Shaping a minibinder against a Pseudomonas NMD3 family protein

A tyrosine lying on a strand, offering both a flat ring and a hydroxyl group, was the landmark of this site on an NMD3 family protein from Pseudomonas. An 82-residue minibinder met the site mainly with its second and third helices. Nothing here was measured at the bench; all structures and outcomes were computed predictions.

Target sequence: MDKHQQGHKETLNQPQHHDRDKAHQHLAGSAHCTGCDAYFNAGRWSWQRTAGSQPEDTTCPACQRIAANDAAGNVVLSGAFLQAHREEILNLIRNTEEMERKEHALERLIGISEEDGKVMVGTTGIHLANRIGHALEAAYDGSVKYTYTENETHLDVTWERN

Starting binder: NPNATLLELYREIRRRRGGRPMTYRELQRDIVRLFNAAEEAGDEAMAKMYQDHILSVATFMKEYGLPGVDVDPDELAAIDAQ

That tyrosine was the target's Tyr148. Every swap was made in the binder, and each trial was compared with its parent sequence, the best design up to that point.

The first trial put lysine in place of Val32 and asparagine in place of Arg33, both on helix 2. The valine had rested against target Tyr148 and Glu150, and the arginine had formed a salt bridge with Glu150. The variant ranked lower and had no reliable pose. Losing either the packing or the charge pair could have been responsible.

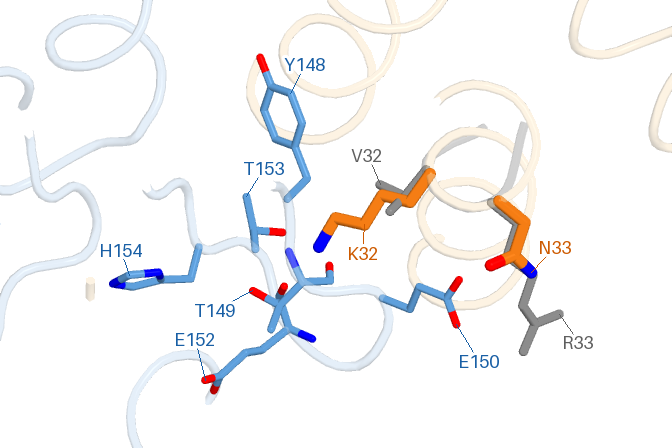
Lysine at 32 and asparagine at 33 overlaid on the parent pose near target Tyr148 and Glu150, with old side chains gray, new ones orange and target residues blue. These views use one predicted model apiece and draw its polar contacts as dashes; the discussion ignores those that don't recur across predictions.

Next came methionine in place of Phe35, which lay against target Tyr146 and Tyr148, and threonine in place of Leu55, which reached from helix 3 to target Ile126, His127 and Asn130. This ranked lower, its placement uncertain. Giving up a ring and shortening a leucine together probably thinned the hydrophobic contact.

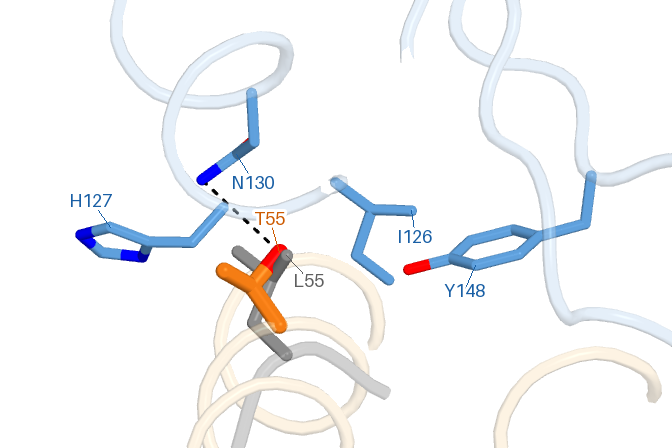
Threonine in place of Leu55, by target Ile126, His127 and Asn130.

Asparagine in place of Glu63 changed the helix 3 residue that formed a salt bridge with target Arg44. The ranking held about level. The binder shifted and the asparagine only grazed target His26, Gly43 and Arg44, suggesting that this charge pair was dispensable.

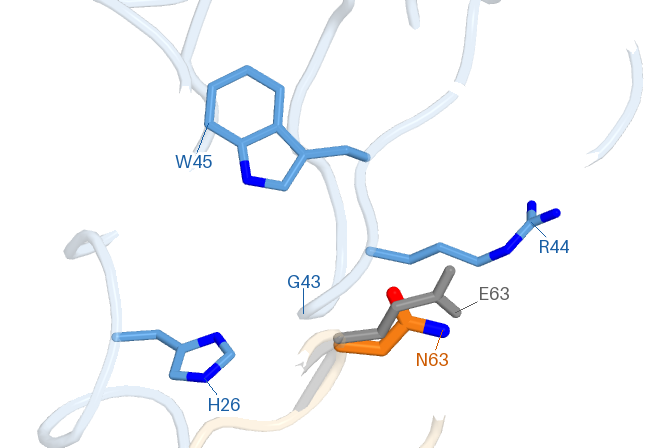
Asparagine in place of Glu63 near target Arg44, with the parent overlaid on the new pose.

Threonine in place of Gln28, a helix 2 residue that just brushed target Thr153, was paired with tryptophan in place of Glu63, the partner of target Arg44. The pair ranked lower. No dependable pose emerged, so crowding by the indole remained only a guess.

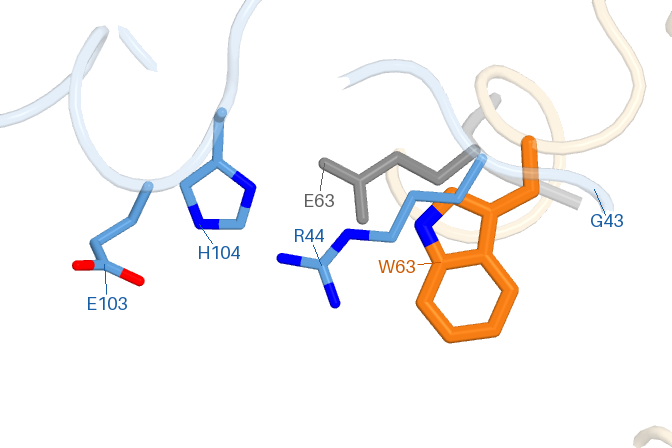
Tryptophan in place of Glu63, by target Arg44 and His104.

The fifth trial put tryptophan in place of Gln51 and valine in place of Tyr64, both on helix 3. The glutamine had hydrogen bonded to target Asn130, His134 and Tyr148, and the tyrosine to target Arg44. The design ranked far lower and could not be placed with confidence. Presumably neither replacement could reproduce those polar links.

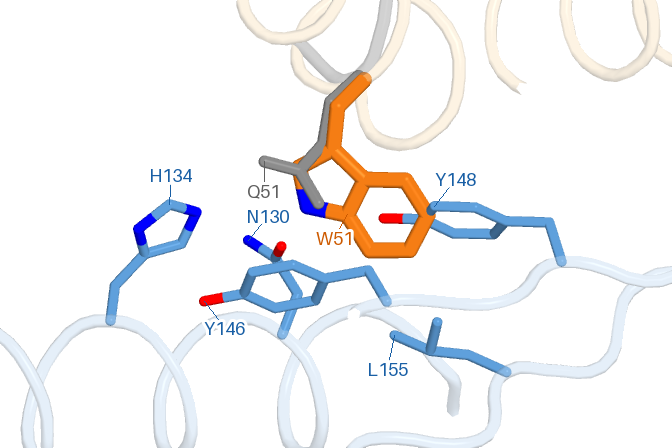
Tryptophan in place of Gln51, overlaid on the parent pose by target Asn130, His134 and Tyr148.

Asparagine in place of Arg33, the partner of target Glu150, returned alongside valine in place of Ile54, which leaned from helix 3 on target Tyr148. The result ranked lower, without a settled pose. One swap removed a charge and the other a carbon beside the ring, and either might have mattered.

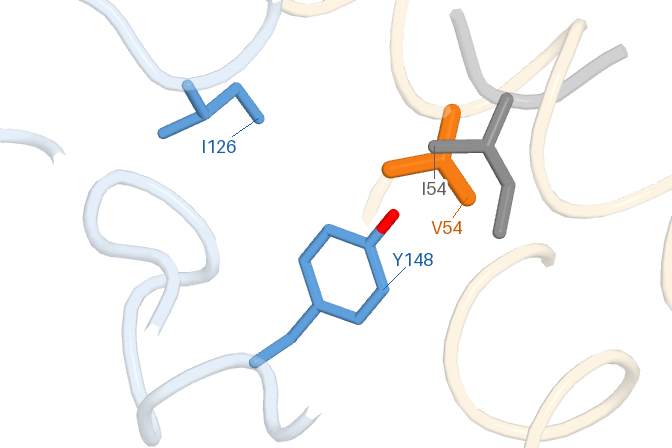
Valine in place of Ile54, by target Ile126 and Tyr148.

Tryptophan in place of Val32 and leucine in place of Gln51 altered two residues that both touched target Tyr148. This variant ranked far lower, and its pose was unreliable. A leucine side chain cannot make glutamine's hydrogen bonds, and the indole may have been too large for the valine's space.

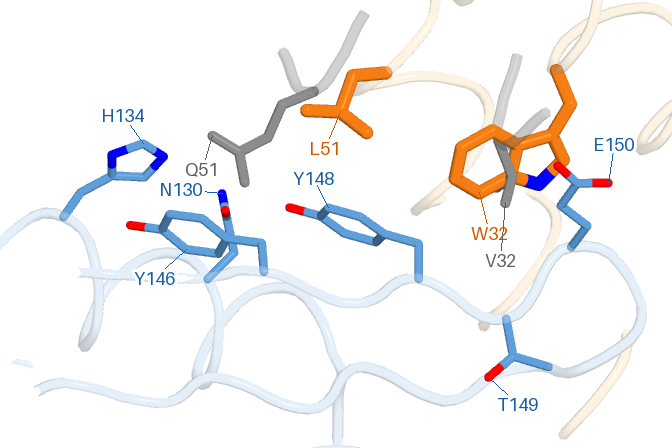
Tryptophan at 32 and leucine at 51, by target Asn130, Tyr148 and Glu150.

The eighth trial put arginine in place of Asn36, which skimmed target Glu150, and tyrosine in place of Thr59, which skimmed target His104 and His127. It ranked lower and gave no trustworthy pose. Such light original contacts did not explain the drop.

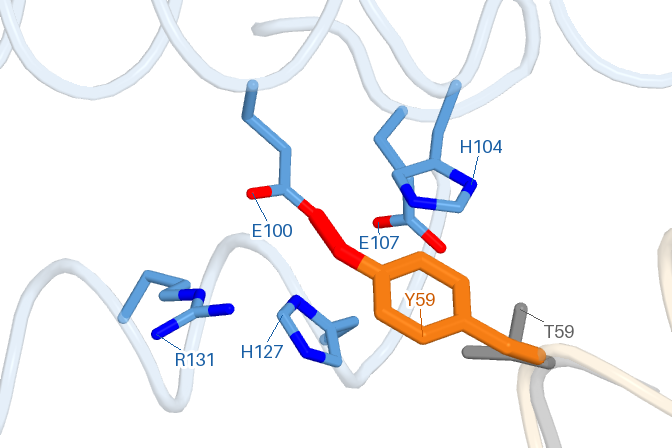
Tyrosine in place of Thr59, by target His104 and His127.

Glutamine in place of Glu63 set a neutral side chain of similar size opposite target Arg44. It ranked about the same and was not kept. In a shifted pose the glutamine still lay against Arg44, while binder Thr59 and the Leu55 backbone gained hydrogen bonds to target His127, and binder Ala58 left target Ile126. Again the charge seemed optional.

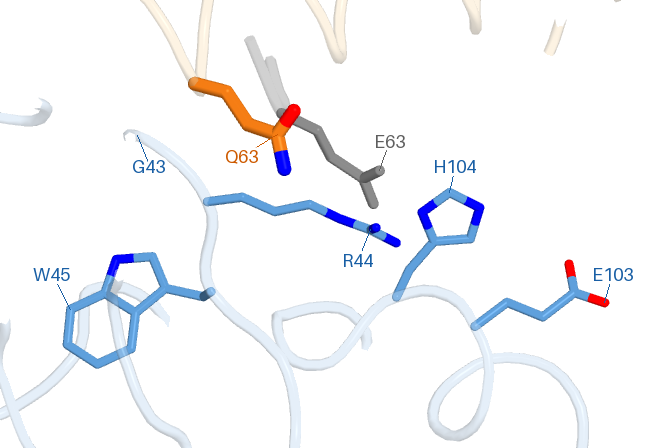
Glutamine in place of Glu63, by target Arg44 and Trp45.

Leucine in place of Gln51, the link to target Asn130, His134 and Tyr148, came next with leucine in place of Gly65, a loop residue grazing target His24 and Gln25. The design ranked lower, with no clear placement. Lost hydrogen bonds were again a plausible cause, though the loop may also have needed glycine's flexibility.

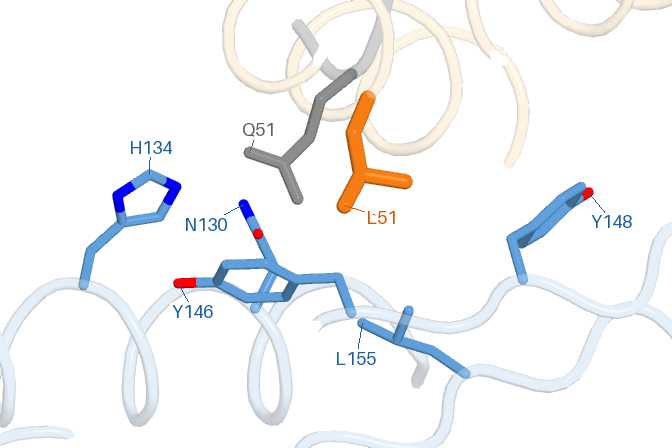
Leucine in place of Gln51, by target Asn130, His134 and Tyr148.

Tyrosine in place of Gln28 revisited the position that scarcely reached target Thr153. It ranked far higher and became the parent sequence. The binder shifted, and the ring settled against target Ile126 and Thr153. This lone swap probably filled an underused space with a broad, rigid surface.

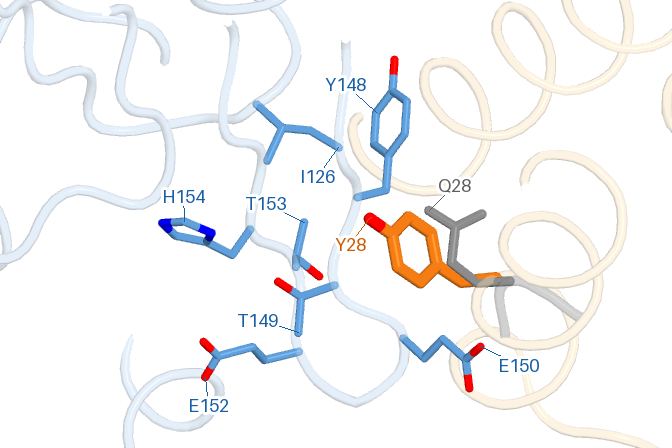
Tyrosine in place of Gln28, by target Ile126 and Thr153.

Glutamine in place of Arg25 and asparagine in place of Glu26 neutralized two helix 2 residues with no consistent target contact in this parent. The variant ranked far lower and lacked a credible pose. The contacts offered no explanation, although the helix itself might have suffered.

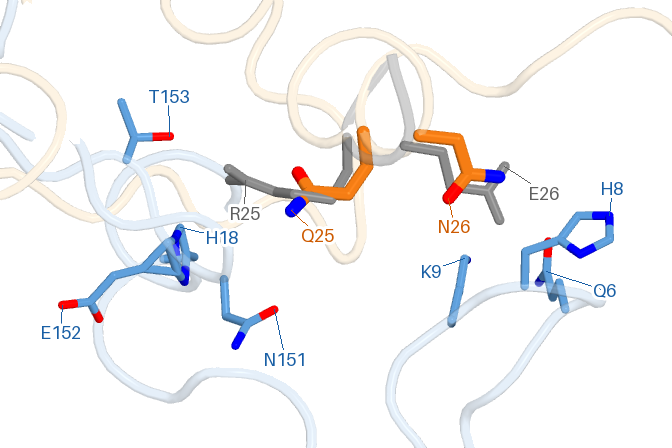
Glutamine at 25 and asparagine at 26, overlaid on the parent pose with target Glu152 and Thr153.

Then came tryptophan in place of Phe35, now resting on target Tyr148, and glutamate in place of Gln51, still bonded to target Asn130, His134 and Tyr148. The pair ranked higher, and both were carried forward. The indole covered target Tyr146 as well as Tyr148, and the glutamate kept the bonds to Asn130 and Tyr148, while binder Lys62 lost its salt bridge to target Glu107. Broader aromatic packing with a polar link preserved was a likely reason, but neither swap was tested alone.

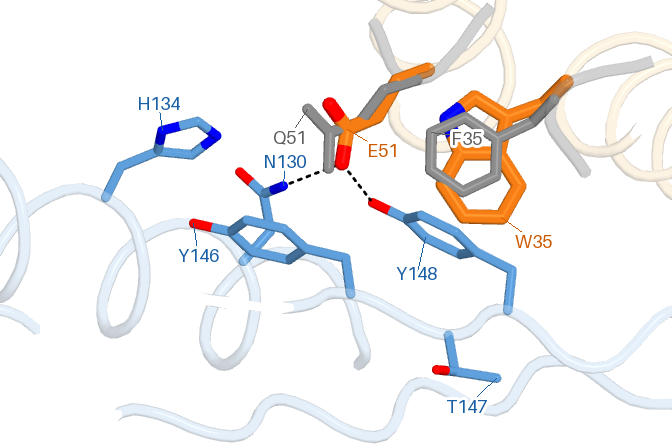
Tryptophan at 35 and glutamate at 51, by target Asn130, Tyr146 and Tyr148.

Serine in place of Leu55, which covered target Ile126, His127 and Asn130, was combined with glutamate in place of Thr59, which touched target His104. The ranking hardly moved, and the parent sequence stayed. In a shifted pose the serine hydrogen bonded to His127 and the glutamate to His104, but binder Glu51 let go of target Tyr148. Polar gains apparently balanced the lost packing.

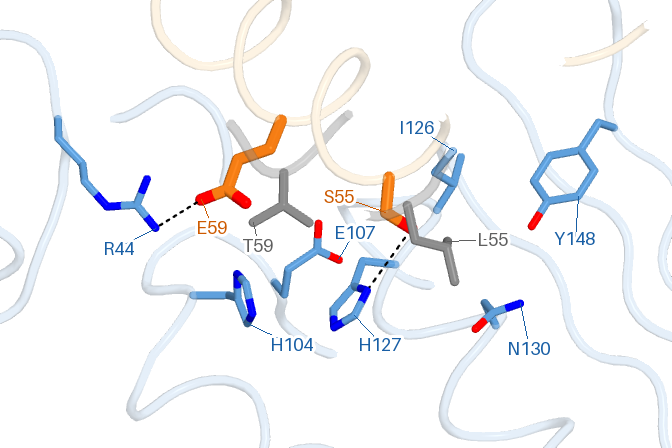
Serine at 55 and glutamate at 59, by target His104 and His127.

The following trial put isoleucine in place of Lys62 and tyrosine in place of Glu63. The lysine had contacted target Leu106 and the Thr124 backbone, and the glutamate target Arg44, His104 and the Trp45 backbone. This ranked lower. The binder moved, with the tyrosine against Trp45 and Leu106 and the isoleucine making only glancing contacts, perhaps a poor exchange for the polar links.

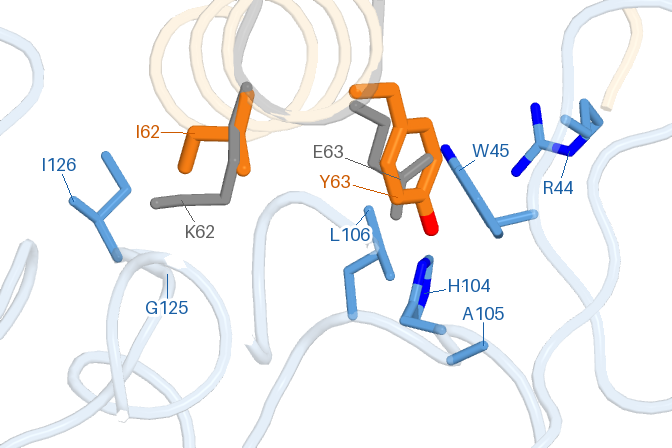
Isoleucine at 62 and tyrosine at 63 near target Trp45 and Leu106, with the parent overlaid on the new pose.

Tyrosine in place of Arg33 changed only the residue paired with target Glu150. The design ranked lower. The ring hardly met Glu150, which suggested, in line with both asparagine variants, that arginine's charge and reach were useful there.

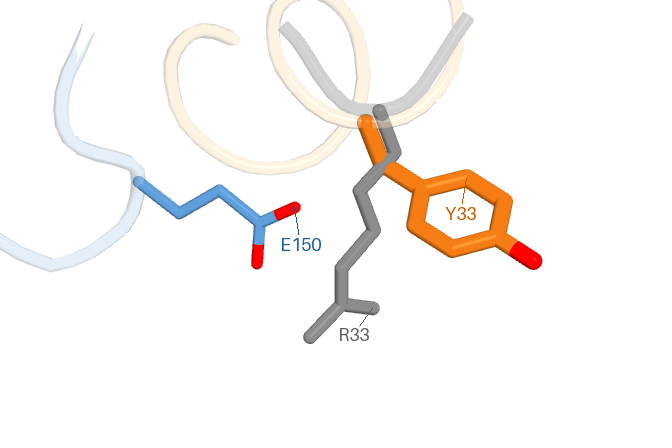
Tyrosine in place of Arg33, by target Glu150.

Tryptophan in place of Glu63, the link to target Arg44, Trp45 and His104, was joined by phenylalanine in place of Pro67, a loop residue then without a steady partner. Together they ranked far lower. In an altered pose the indole lay on Arg44 and the phenylalanine on target Thr153, while binder Thr59 and Tyr64 lost packing. The added bulk may have displaced this end of helix 3.

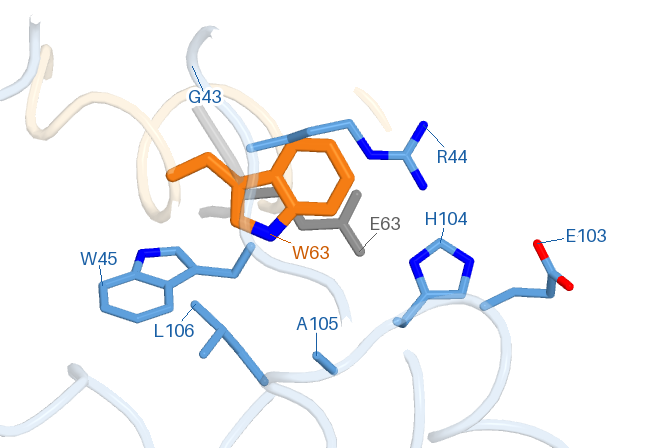
Tryptophan in place of Glu63, by target Arg44, Trp45 and His104.

Leucine in place of Phe60, which had no regular target contact, came with glutamate in place of Lys62, which touched target Leu106 and Thr124 and sat near the like charge of target Arg65. This ranked higher, and both swaps were kept. The leucine still had no regular partner, while the glutamate hydrogen bonded to target His24, albeit close to the like charge of target Asp21. Binder Arg25 gained a salt bridge to Asp21 and a hydrogen bond to target Thr153. These rearranged polar contacts may have helped, though an effect of the leucine within the binder could not be excluded.

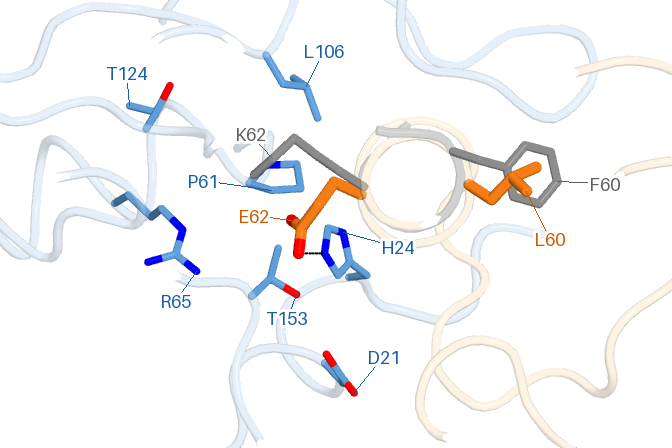
Leucine at 60 and glutamate at 62, with target Asp21, His24 and Arg65.

That design was the best overall. Carrying Tyr28, Trp35, Glu51, Leu60 and Glu62, it ranked far higher than the start and had a confidently predicted interface.

Final binder: NPNATLLELYREIRRRRGGRPMTYRELYRDIVRLWNAAEEAGDEAMAKMYEDHILSVATLMEEYGLPGVDVDPDELAAIDAQ

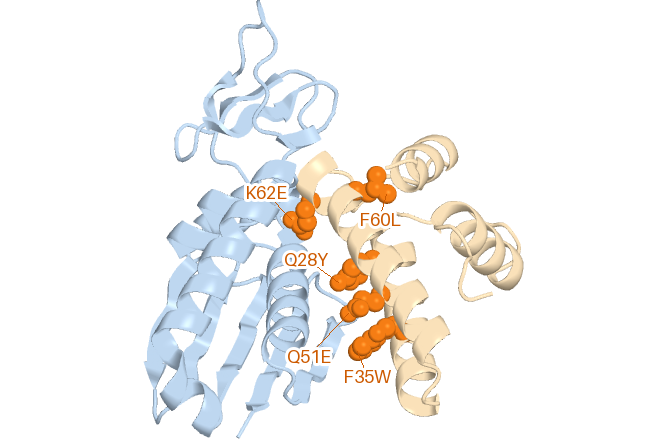
The final complex, with the target pale blue, the binder pale orange and the changed side chains as orange spheres.

The predictions favored a binder that surrounded target Tyr148 with Val32, Ile54 and a large aromatic at 35, plus a hydrogen-bonding glutamine or glutamate at 51. The clearest single-swap evidence supported tyrosine at 28 against target Ile126 and Thr153, and arginine at 33 opposite target Glu150. Along helix 3, the best design held Leu55 against target Ile126 and His127, and Glu62 by target His24, while position 63 tolerated an acid or an amide near target Arg44. Judging from paired swaps, the predictions argued against hydrophobic residues at 51, larger side chains at 32, aromatic rings at 63, and neutralizing binder Arg25 and Glu26 together.